Q: A phenylalanine sits on a helical face of LsrG, the autoinducer 2-degrading protein from Pseudomonadota, with a valine and a glutamate nearby. The binder designed for that face is an antibody Fv.

The target is: MYVVTVTFDVKGAFYDAFLRLVKKNASLSKEETGCRQFDVCTDNANNQVFLYEKYDSRQAFEHHLVTAHFFSFEQACIGKLDNKKVQCFEEIWPLQEE

The starting design is: VH: EVQLVQSGAEVKKPGSSVKVSCKASGGTFSKYPFSWVRQAPGQGLEWMGVIVIGFDTTNYAQKFQGRVTITADESTSTAYMELSSLRSEDTAVYYCARALTKEIWGVLGYWGQGTLVTVSS VL: NFMLTQPHSVSESPGKTVTISCTRSSGDIGTGLVQWYQQRPGSAPTTVIYEYNKRPSGVPDRFSGSIDSSSNSASLTISGLKTEDEADYYCQSYDYSVKSPVFGGGTKLTVL

Co-folded model of the target and the binder:
Amino acid sequence: MYVVTVTFDVKGAFYDAFLRLVKKNASLSKEETGCRQFDVCTDNANNQVFLYEKYDSRQAFEHHLVTAHFFSFEQACIGKLDNKKVQCFEEIWPLQEE
Amino acid sequence: EVQLVQSGAEVKKPGSSVKVSCKASGGTFSKYPFSWVRQAPGQGLEWMGVIVIGFDTTNYAQKFQGRVTITADESTSTAYMELSSLRSEDTAVYYCARALTKEIWGVLGYWGQGTLVTVSS
Amino acid sequence: NFMLTQPHSVSESPGKTVTISCTRSSGDIGTGLVQWYQQRPGSAPTTVIYEYNKRPSGVPDRFSGSIDSSSNSASLTISGLKTEDEADYYCQSYDYSVKSPVFGGGTKLTVL
């Protein structure tokens, strides 16, 4: 298992567009063979979005990074964020049996 | 079977432009990434750029930024690459390549036959 | 930015096995996916391996791919060599830092 969390602080003028884009990216990401979970959590009052992503392996996450839908999402966000924080985790409790 | 058929060879003068076409058949054109890769005589493969059809997104290698334009026409299932301000070192065979799957743009699955572009005075 | 280094040429006899290496200069070979392309003289490339070790439909199972993290390299292995395998072979990976495919310099395989 490989977990990735992302926190976005989104510029206010872009926030509604960002919600549409991130949900489209999430839906397509769930169709990836190696993506087990892709949750979009929103704090609309603060223009903040939190992603919880779970992949079968680090290689599955690297595969995600070269997808057309992720590339298109990244391009649409250029210059539109106040902050982005990405964290990756390989040690997860409880342990997932294969 | 997916087939990519490219336009014929071209001879160009320095400073001019060339536009190469790539017509896809035997498979779905829309929503697939299409890359352009060139090969100078006796040299290796050099990626130029990609269009991700359906997301209206392009990406170009830094070397070609400002000189290359990649477009597509879904009604004719045809991708295009235009290279401007041609130099003699742009003499190469230009290939189009469709991604193997809709999702992964950097995995080239199907290749066109290539188009020789010769740049000479 | 990283480079992929291949031997300039390799040769082997029909029926034997050859391995072509592809060494990544920096970062981990296990990232960015590895593809292998075959190009016969005067022809367009064709894809023989994708995503490290997978074969497209129609590619014989005597073509295989692997990676080795200790040498930071990928390998294309061709067993039961045939004269039709004589070609140039290119490895390719993805560089996230410039969002671009990276090709190796190519290896000329001669079947003697």

How do they fit together?

A: The structures, like the effect of every swap, come from computational prediction and are not measured. HC and LC mark the binder's heavy and light chains, each numbered sequentially, and residues without either label belong to the target. HC Val52, HC Trp105 and LC Lys99 are among those gathered around Phe71, while HC Ile104, LC Leu33, LC Tyr94 and LC Tyr96 meet Val66. Each mutant is compared with the parent sequence, meaning the best design so far.

Q: Is it correct to say that LC Y96R outperforms the starting design?

A: Correct, by a wide predicted margin, and it becomes the parent sequence. In CDR-L3, LC Tyr96 lies against Leu65 and Val66. Arginine keeps the Leu65 contact, gives up Val66 and forms a salt bridge with Glu74. Its long stem and charged tip probably suit a spot where nonpolar surface borders an acid.

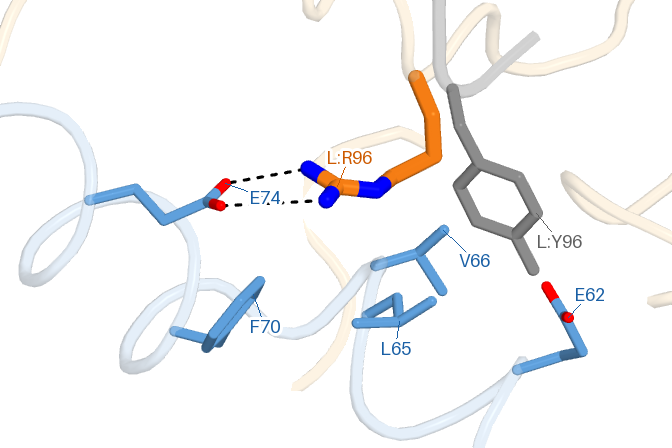
LC Y96R, with the old side chain gray, the new one orange, and target residues including Leu65, Val66 and Glu74 blue. Each close-up shows one of several predicted models, with close polar atoms joined by dashes; the description keeps to bonds found in a majority of the models.

Q: Does the mutant with HC T57Y and LC D28Y bind less well than the parent sequence?

A: Yes, far less well in the prediction. HC Thr57 in CDR-H2 touches Phe71 and Gln75 and hydrogen-bonds to Ser72, while LC Asp28 in CDR-L1 pairs with Arg58. The mutant cannot be placed reliably on the target, so crowding and loss of the charge pair are only possibilities.

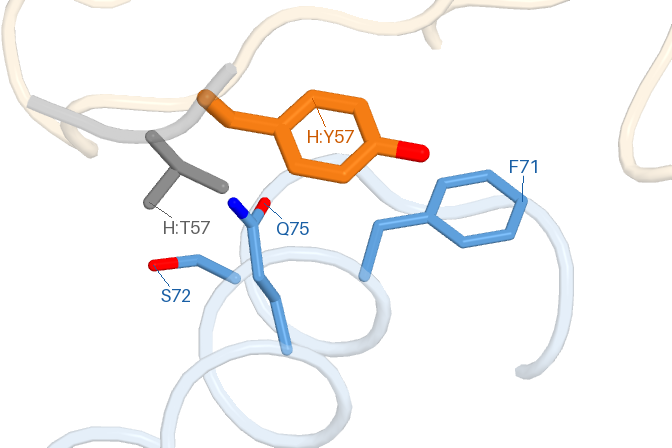
HC T57Y beside Phe71, Ser72 and Gln75.

Q: Should HC E103Y be considered a gain-of-binding swap?

A: No, it is predicted to lose binding. This CDR-H3 position keeps its backbone hydrogen bond with Ala68, but trades packing against Thr67 for a hydrogen bond to Glu31. HC Val50 also loses touch with Phe71. The new bond apparently does not repay the lost packing.

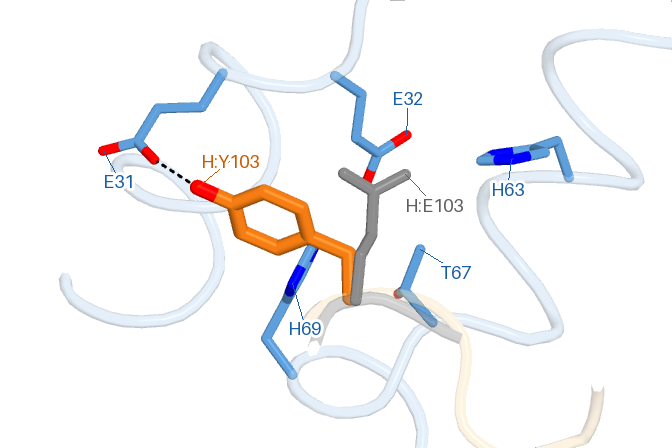
HC E103Y near Glu31, His63 and Thr67.

Q: In the computational model, do HC E103L and LC L33T tighten or loosen the complex?

A: They loosen the modelled complex greatly. In the parent sequence, HC Glu103 meets Thr67 and Ala68, and LC Leu33 in CDR-L1 rests on Val66. No trustworthy arrangement emerges for the mutant, so contacts cannot explain the drop.

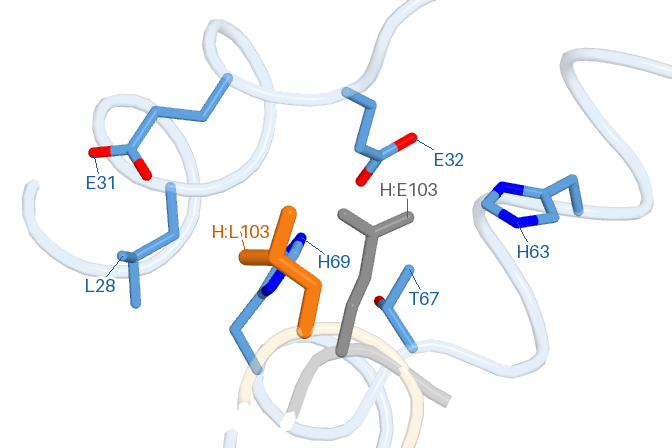
HC E103L near Glu32, Thr67 and His69.

Q: Do HC V52S and LC Y94I together hurt or help binding?

A: Neither, as predicted, so the parent sequence stays. Serine at HC 52 in CDR-H2 gives up valine's contact with Phe71 and only grazes Ala68. Isoleucine at LC 94 in CDR-L3 keeps Val66 and adds Phe71. Other HC contacts with Phe71 disappear, while LC Arg96 gains a salt bridge to Glu62, so gains and losses may cancel.

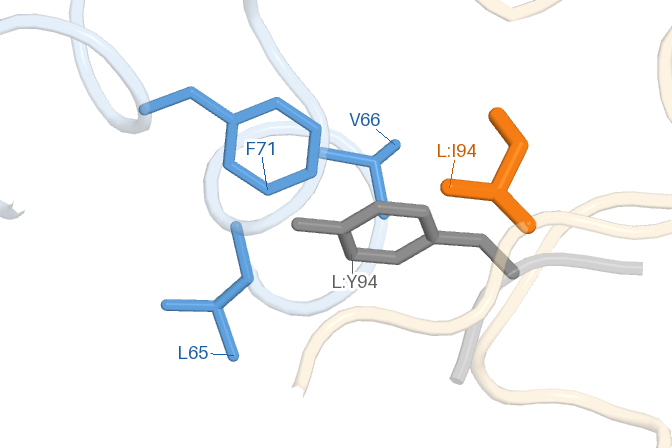
LC Y94I beside Leu65, Val66 and Phe71.

Q: Suppose HC G54F and LC T31S are present. Is this a poorer binder?

A: No, it is expected to be about as good, and neither swap is kept. HC Gly54 just brushes Lys24, and the phenylalanine replacing it finds no lasting partner. LC 31 goes from packing against Glu62 to hydrogen-bonding with it.

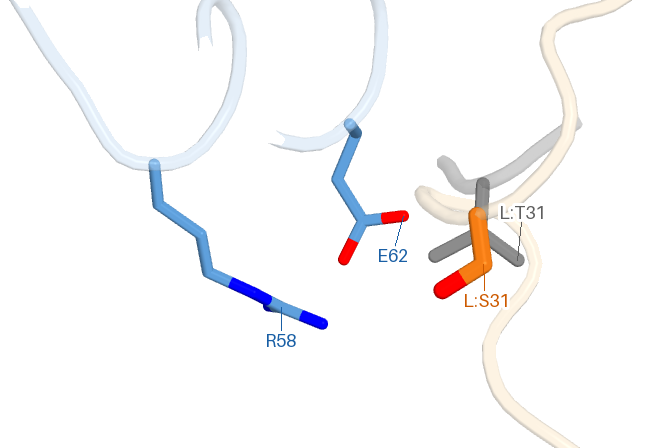
LC T31S near Arg58 and Glu62.

Q: Is it correct that HC V52T with HC W105L outperforms the parent sequence?

A: No, it is predicted to underperform badly. Threonine at HC 52 loses Phe71. At HC 105 in CDR-H3, leucine retains tryptophan's contacts with Ala68 and Phe71, adding Thr67 and a backbone bond to Val66. However, HC Val50 and HC Thr57 come off Phe71, and the latter loses its hydrogen bond to Ser72. Thinner cover around Phe71 may contribute, though neither swap can be blamed alone.

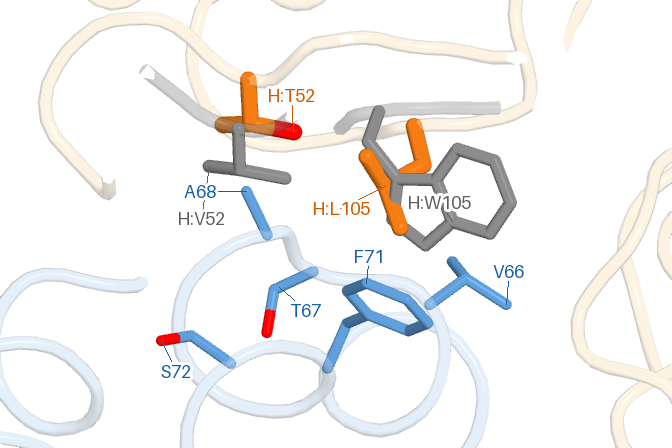
HC W105L and HC V52T around Val66, Ala68 and Phe71.

Q: Does the LC R96F mutant bind less well than the parent sequence?

A: Yes, its computed binding is far weaker. Phenylalanine lies on Leu65 and Val66, as the original tyrosine does, and the Glu74 salt bridge is gone. This suggests that charge is worth more here than extra nonpolar contact.

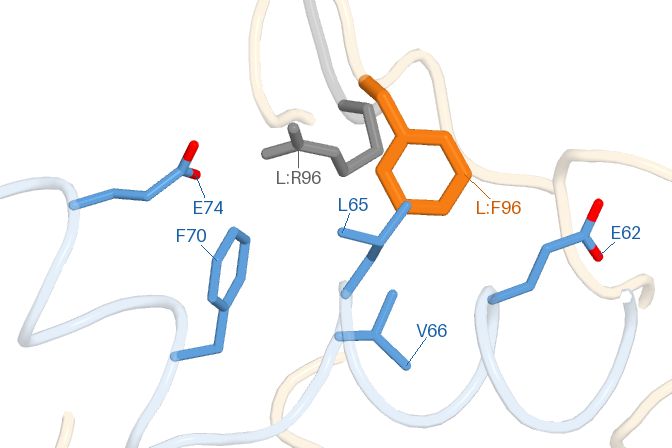
LC R96F beside Leu65, Val66 and Glu74.

Q: Should HC E103D with LC K99Y count as a gain-of-binding mutant?

A: No, it loses predicted binding. The shorter aspartate keeps the backbone bond to Ala68 but no longer packs against Thr67. Tyrosine at LC 99 in CDR-L3 stays on Phe71, with a hydrogen bond to Glu74 replacing lysine's salt bridge. Either change could be costly.

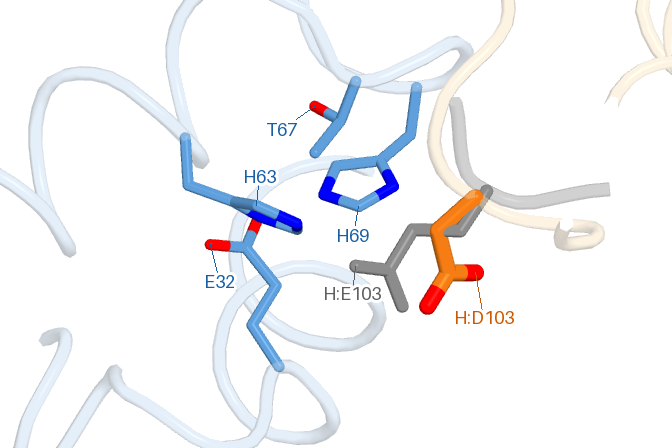
HC E103D near His63, Thr67 and His69.

Q: Does HC V50Y tighten or loosen the modelled complex?

A: It loosens it sharply in the prediction. HC Val50 in CDR-H2 sits against Phe71. The tyrosine mutant has no dependable docked structure, but a plausible reading is that there is no room for so large a ring.

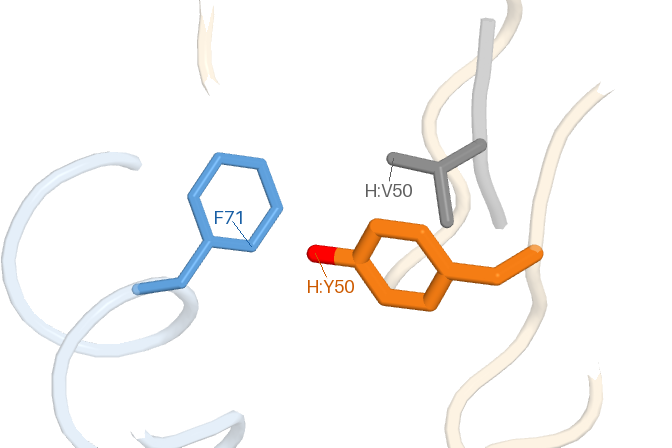
HC V50Y beside Phe71.

Q: Say whether HC V52L with LC K99R hurts or helps.

A: It helps predicted binding, and both swaps enter the parent sequence. Leucine keeps Phe71 and extends to Ala68. Arginine preserves lysine's Phe71 contact and Glu74 salt bridge, and adds hydrogen bonds to Gln75 and the Phe71 backbone. HC Thr58 gains a backbone hydrogen bond to Gln75, although HC Val50 leaves Phe71. Both longer side chains may fit better, but their shares cannot be separated.

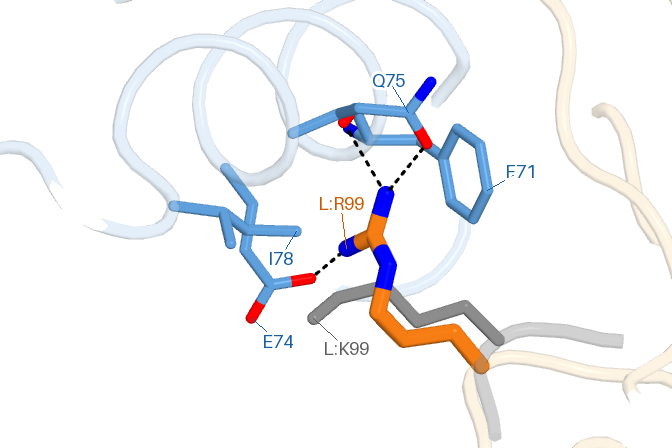
LC K99R beside Phe71, Glu74 and Gln75.

Q: Suppose HC W105F and HC G106V are added. Does the binder become poorer?

A: No, it is predicted to be better, and both are carried forward. Phenylalanine spans Val66 and Phe71 as tryptophan does, without the backbone bond to Val66 that tryptophan makes in this parent sequence. HC 106 only skims Val66 as either glycine or valine. The contacts do not explain the gain.

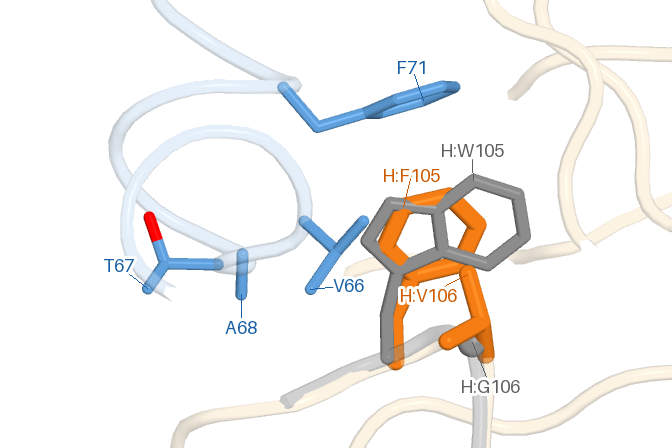
HC W105F and HC G106V near Val66 and Phe71.

Q: Is it correct to say that HC P33D with LC R99S outperforms the parent sequence?

A: No, the prediction has it underperforming. HC 33 in CDR-H1 hardly reaches Ala68 either way. Serine at LC 99 still touches Phe71, but loses the salt bridge and hydrogen bonds of arginine. That loss is a likely cause, though removing the proline could also matter.

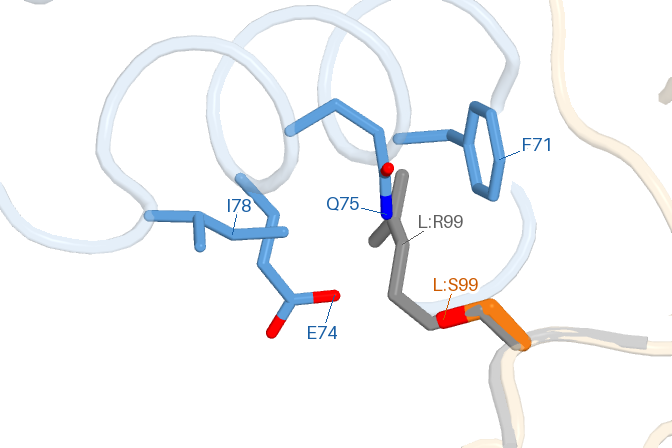
LC R99S beside Phe71, Glu74 and Gln75.

Q: Does the mutant with LC R99K and LC P101L bind less well?

A: No, about as well in the model, and the parent sequence stands. Lysine keeps Phe71 and a hydrogen bond to Gln75, but here makes no salt bridge with Glu74. LC 101 has no consistent target contact before or after. Arginine's full network thus seems dispensable, a reason not to credit it alone for the earlier gain.

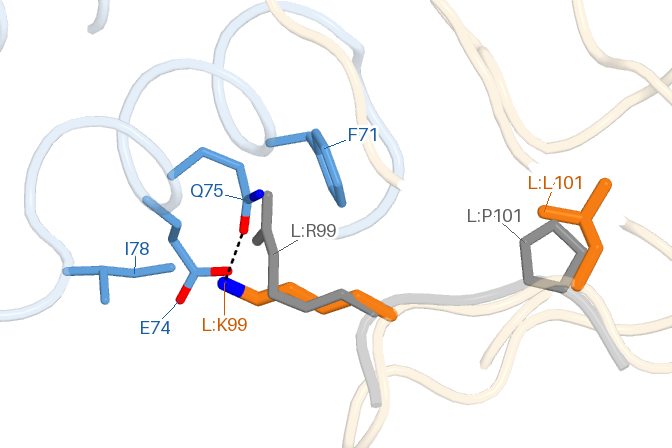
LC R99K and LC P101L, shown with Phe71, Glu74 and Gln75.

Q: Should LC L33T alone be considered a gain-of-binding swap?

A: No, its predicted effect is neutral, and it is not kept. Threonine contacts Val66 as leucine does, and new polar contacts elsewhere, including HC Glu103 with His63, bring no clear benefit. This points to HC E103L as the likelier problem in the earlier pair, although the parent sequence has since changed.

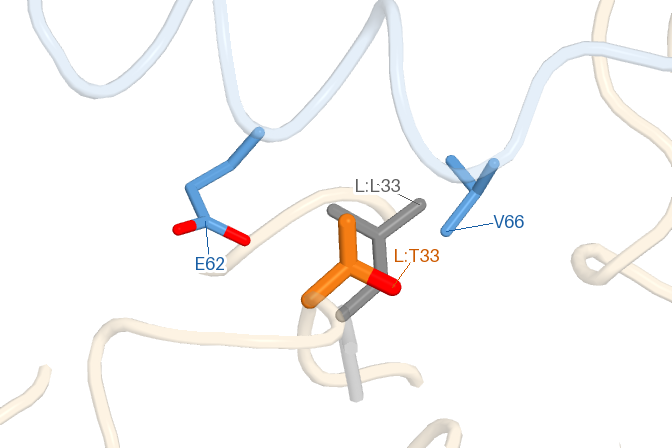
LC L33T beside Glu62 and Val66.

Q: In the model, do LC L33V and LC R96W tighten or loosen the complex?

A: They loosen the predicted complex. Valine holds Val66 and adds Glu62, while tryptophan keeps Leu65 but loses the Glu74 salt bridge. A few contacts elsewhere shift too. The pair isolates neither swap, but it agrees with the other aromatic residues at LC 96.

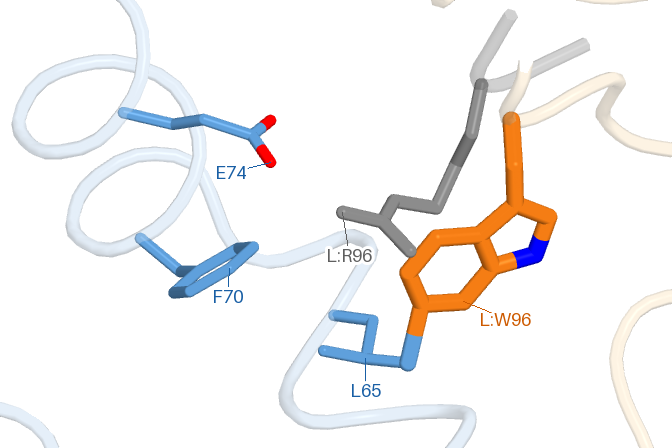
LC R96W beside Leu65, Phe70 and Glu74.

Q: Say whether HC V106Y with LC Y52N hurts or helps.

A: It hurts predicted binding severely. Tyrosine at HC 106 presses on Val66, which valine scarcely reaches, while LC 52 in CDR-L2 has no stable target contact in either form. HC Ile104 loses Thr67, LC Thr31 loses Glu62 and LC Leu33 loses Val66. The new ring may displace its neighbours, or LC Tyr52 may provide indirect support.

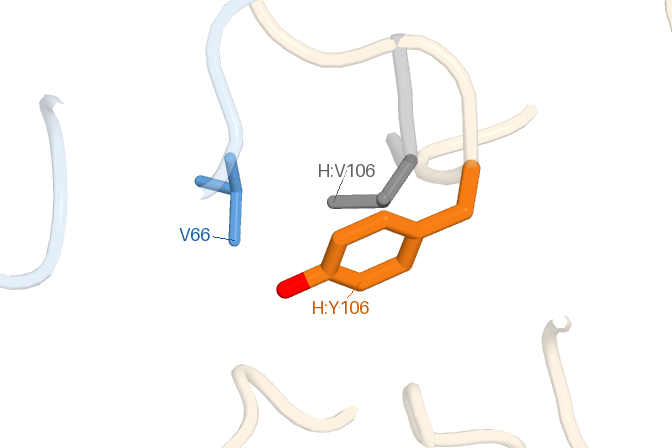
HC V106Y beside Val66.

Q: Suppose HC F105Y is present. Is the binder poorer?

A: Yes, it is expected to be much poorer. Tyrosine keeps Val66 and Phe71 and adds Thr67, but HC Thr57 stops packing against Ser72, HC Thr58 loses its bond to Gln75 and LC Tyr94 leaves Phe71. Since the larger tryptophan is tolerated in earlier designs, the hydroxyl's polarity or placement is a likelier cause than size alone.

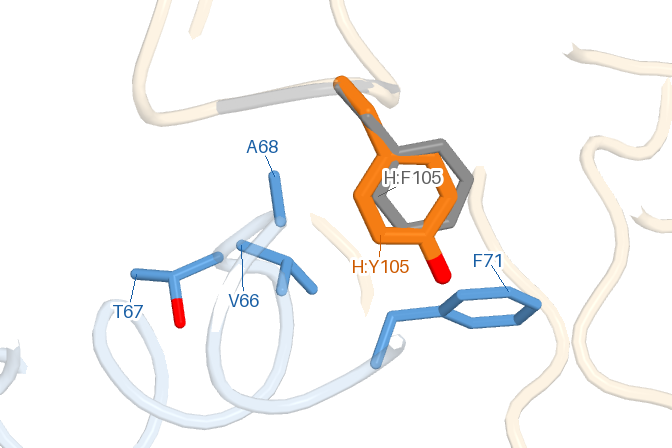
HC F105Y beside Val66, Thr67 and Phe71.

Q: Which design comes out best overall?

A: The one with HC V52L, HC W105F, HC G106V, LC Y96R and LC K99R. It is predicted to bind far better than the start, with a confidently modelled interface.

Its sequence is: VH: EVQLVQSGAEVKKPGSSVKVSCKASGGTFSKYPFSWVRQAPGQGLEWMGVILIGFDTTNYAQKFQGRVTITADESTSTAYMELSSLRSEDTAVYYCARALTKEIFVVLGYWGQGTLVTVSS VL: NFMLTQPHSVSESPGKTVTISCTRSSGDIGTGLVQWYQQRPGSAPTTVIYEYNKRPSGVPDRFSGSIDSSSNSASLTISGLKTEDEADYYCQSYDRSVRSPVFGGGTKLTVL

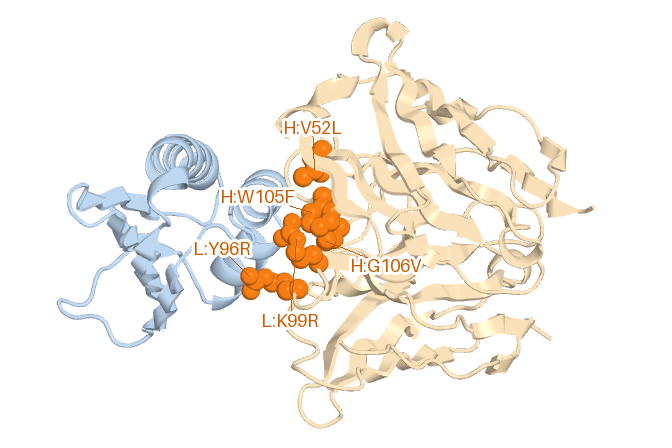
The final complex, with the target pale blue, the binder pale orange and side chains that differ from the start as orange spheres.

Q: What does this target want from a binder?

A: The predictions favor well-fitted, largely nonpolar cover over Phe71 and Val66. HC Phe105 and LC Tyr94 touch both, flanked by HC Leu52 and HC Ile104, while HC Phe55 covers the patch around Leu28 and His69.

Beside that core, the clearest preference is arginine at LC 96, lying along Leu65 and pairing with Glu74. LC 99 appears to suit a long positive side chain, either arginine or lysine. Glutamate at HC 103 and threonine at HC 57 are worth keeping, though the evidence for the latter comes from a paired swap.

The predictions disfavor aromatic residues at LC 96 and tyrosine at HC 50, HC 103 or HC 105, and possibly at HC 57 and HC 106. A larger side chain that adds a contact of its own can still cost its neighbours theirs.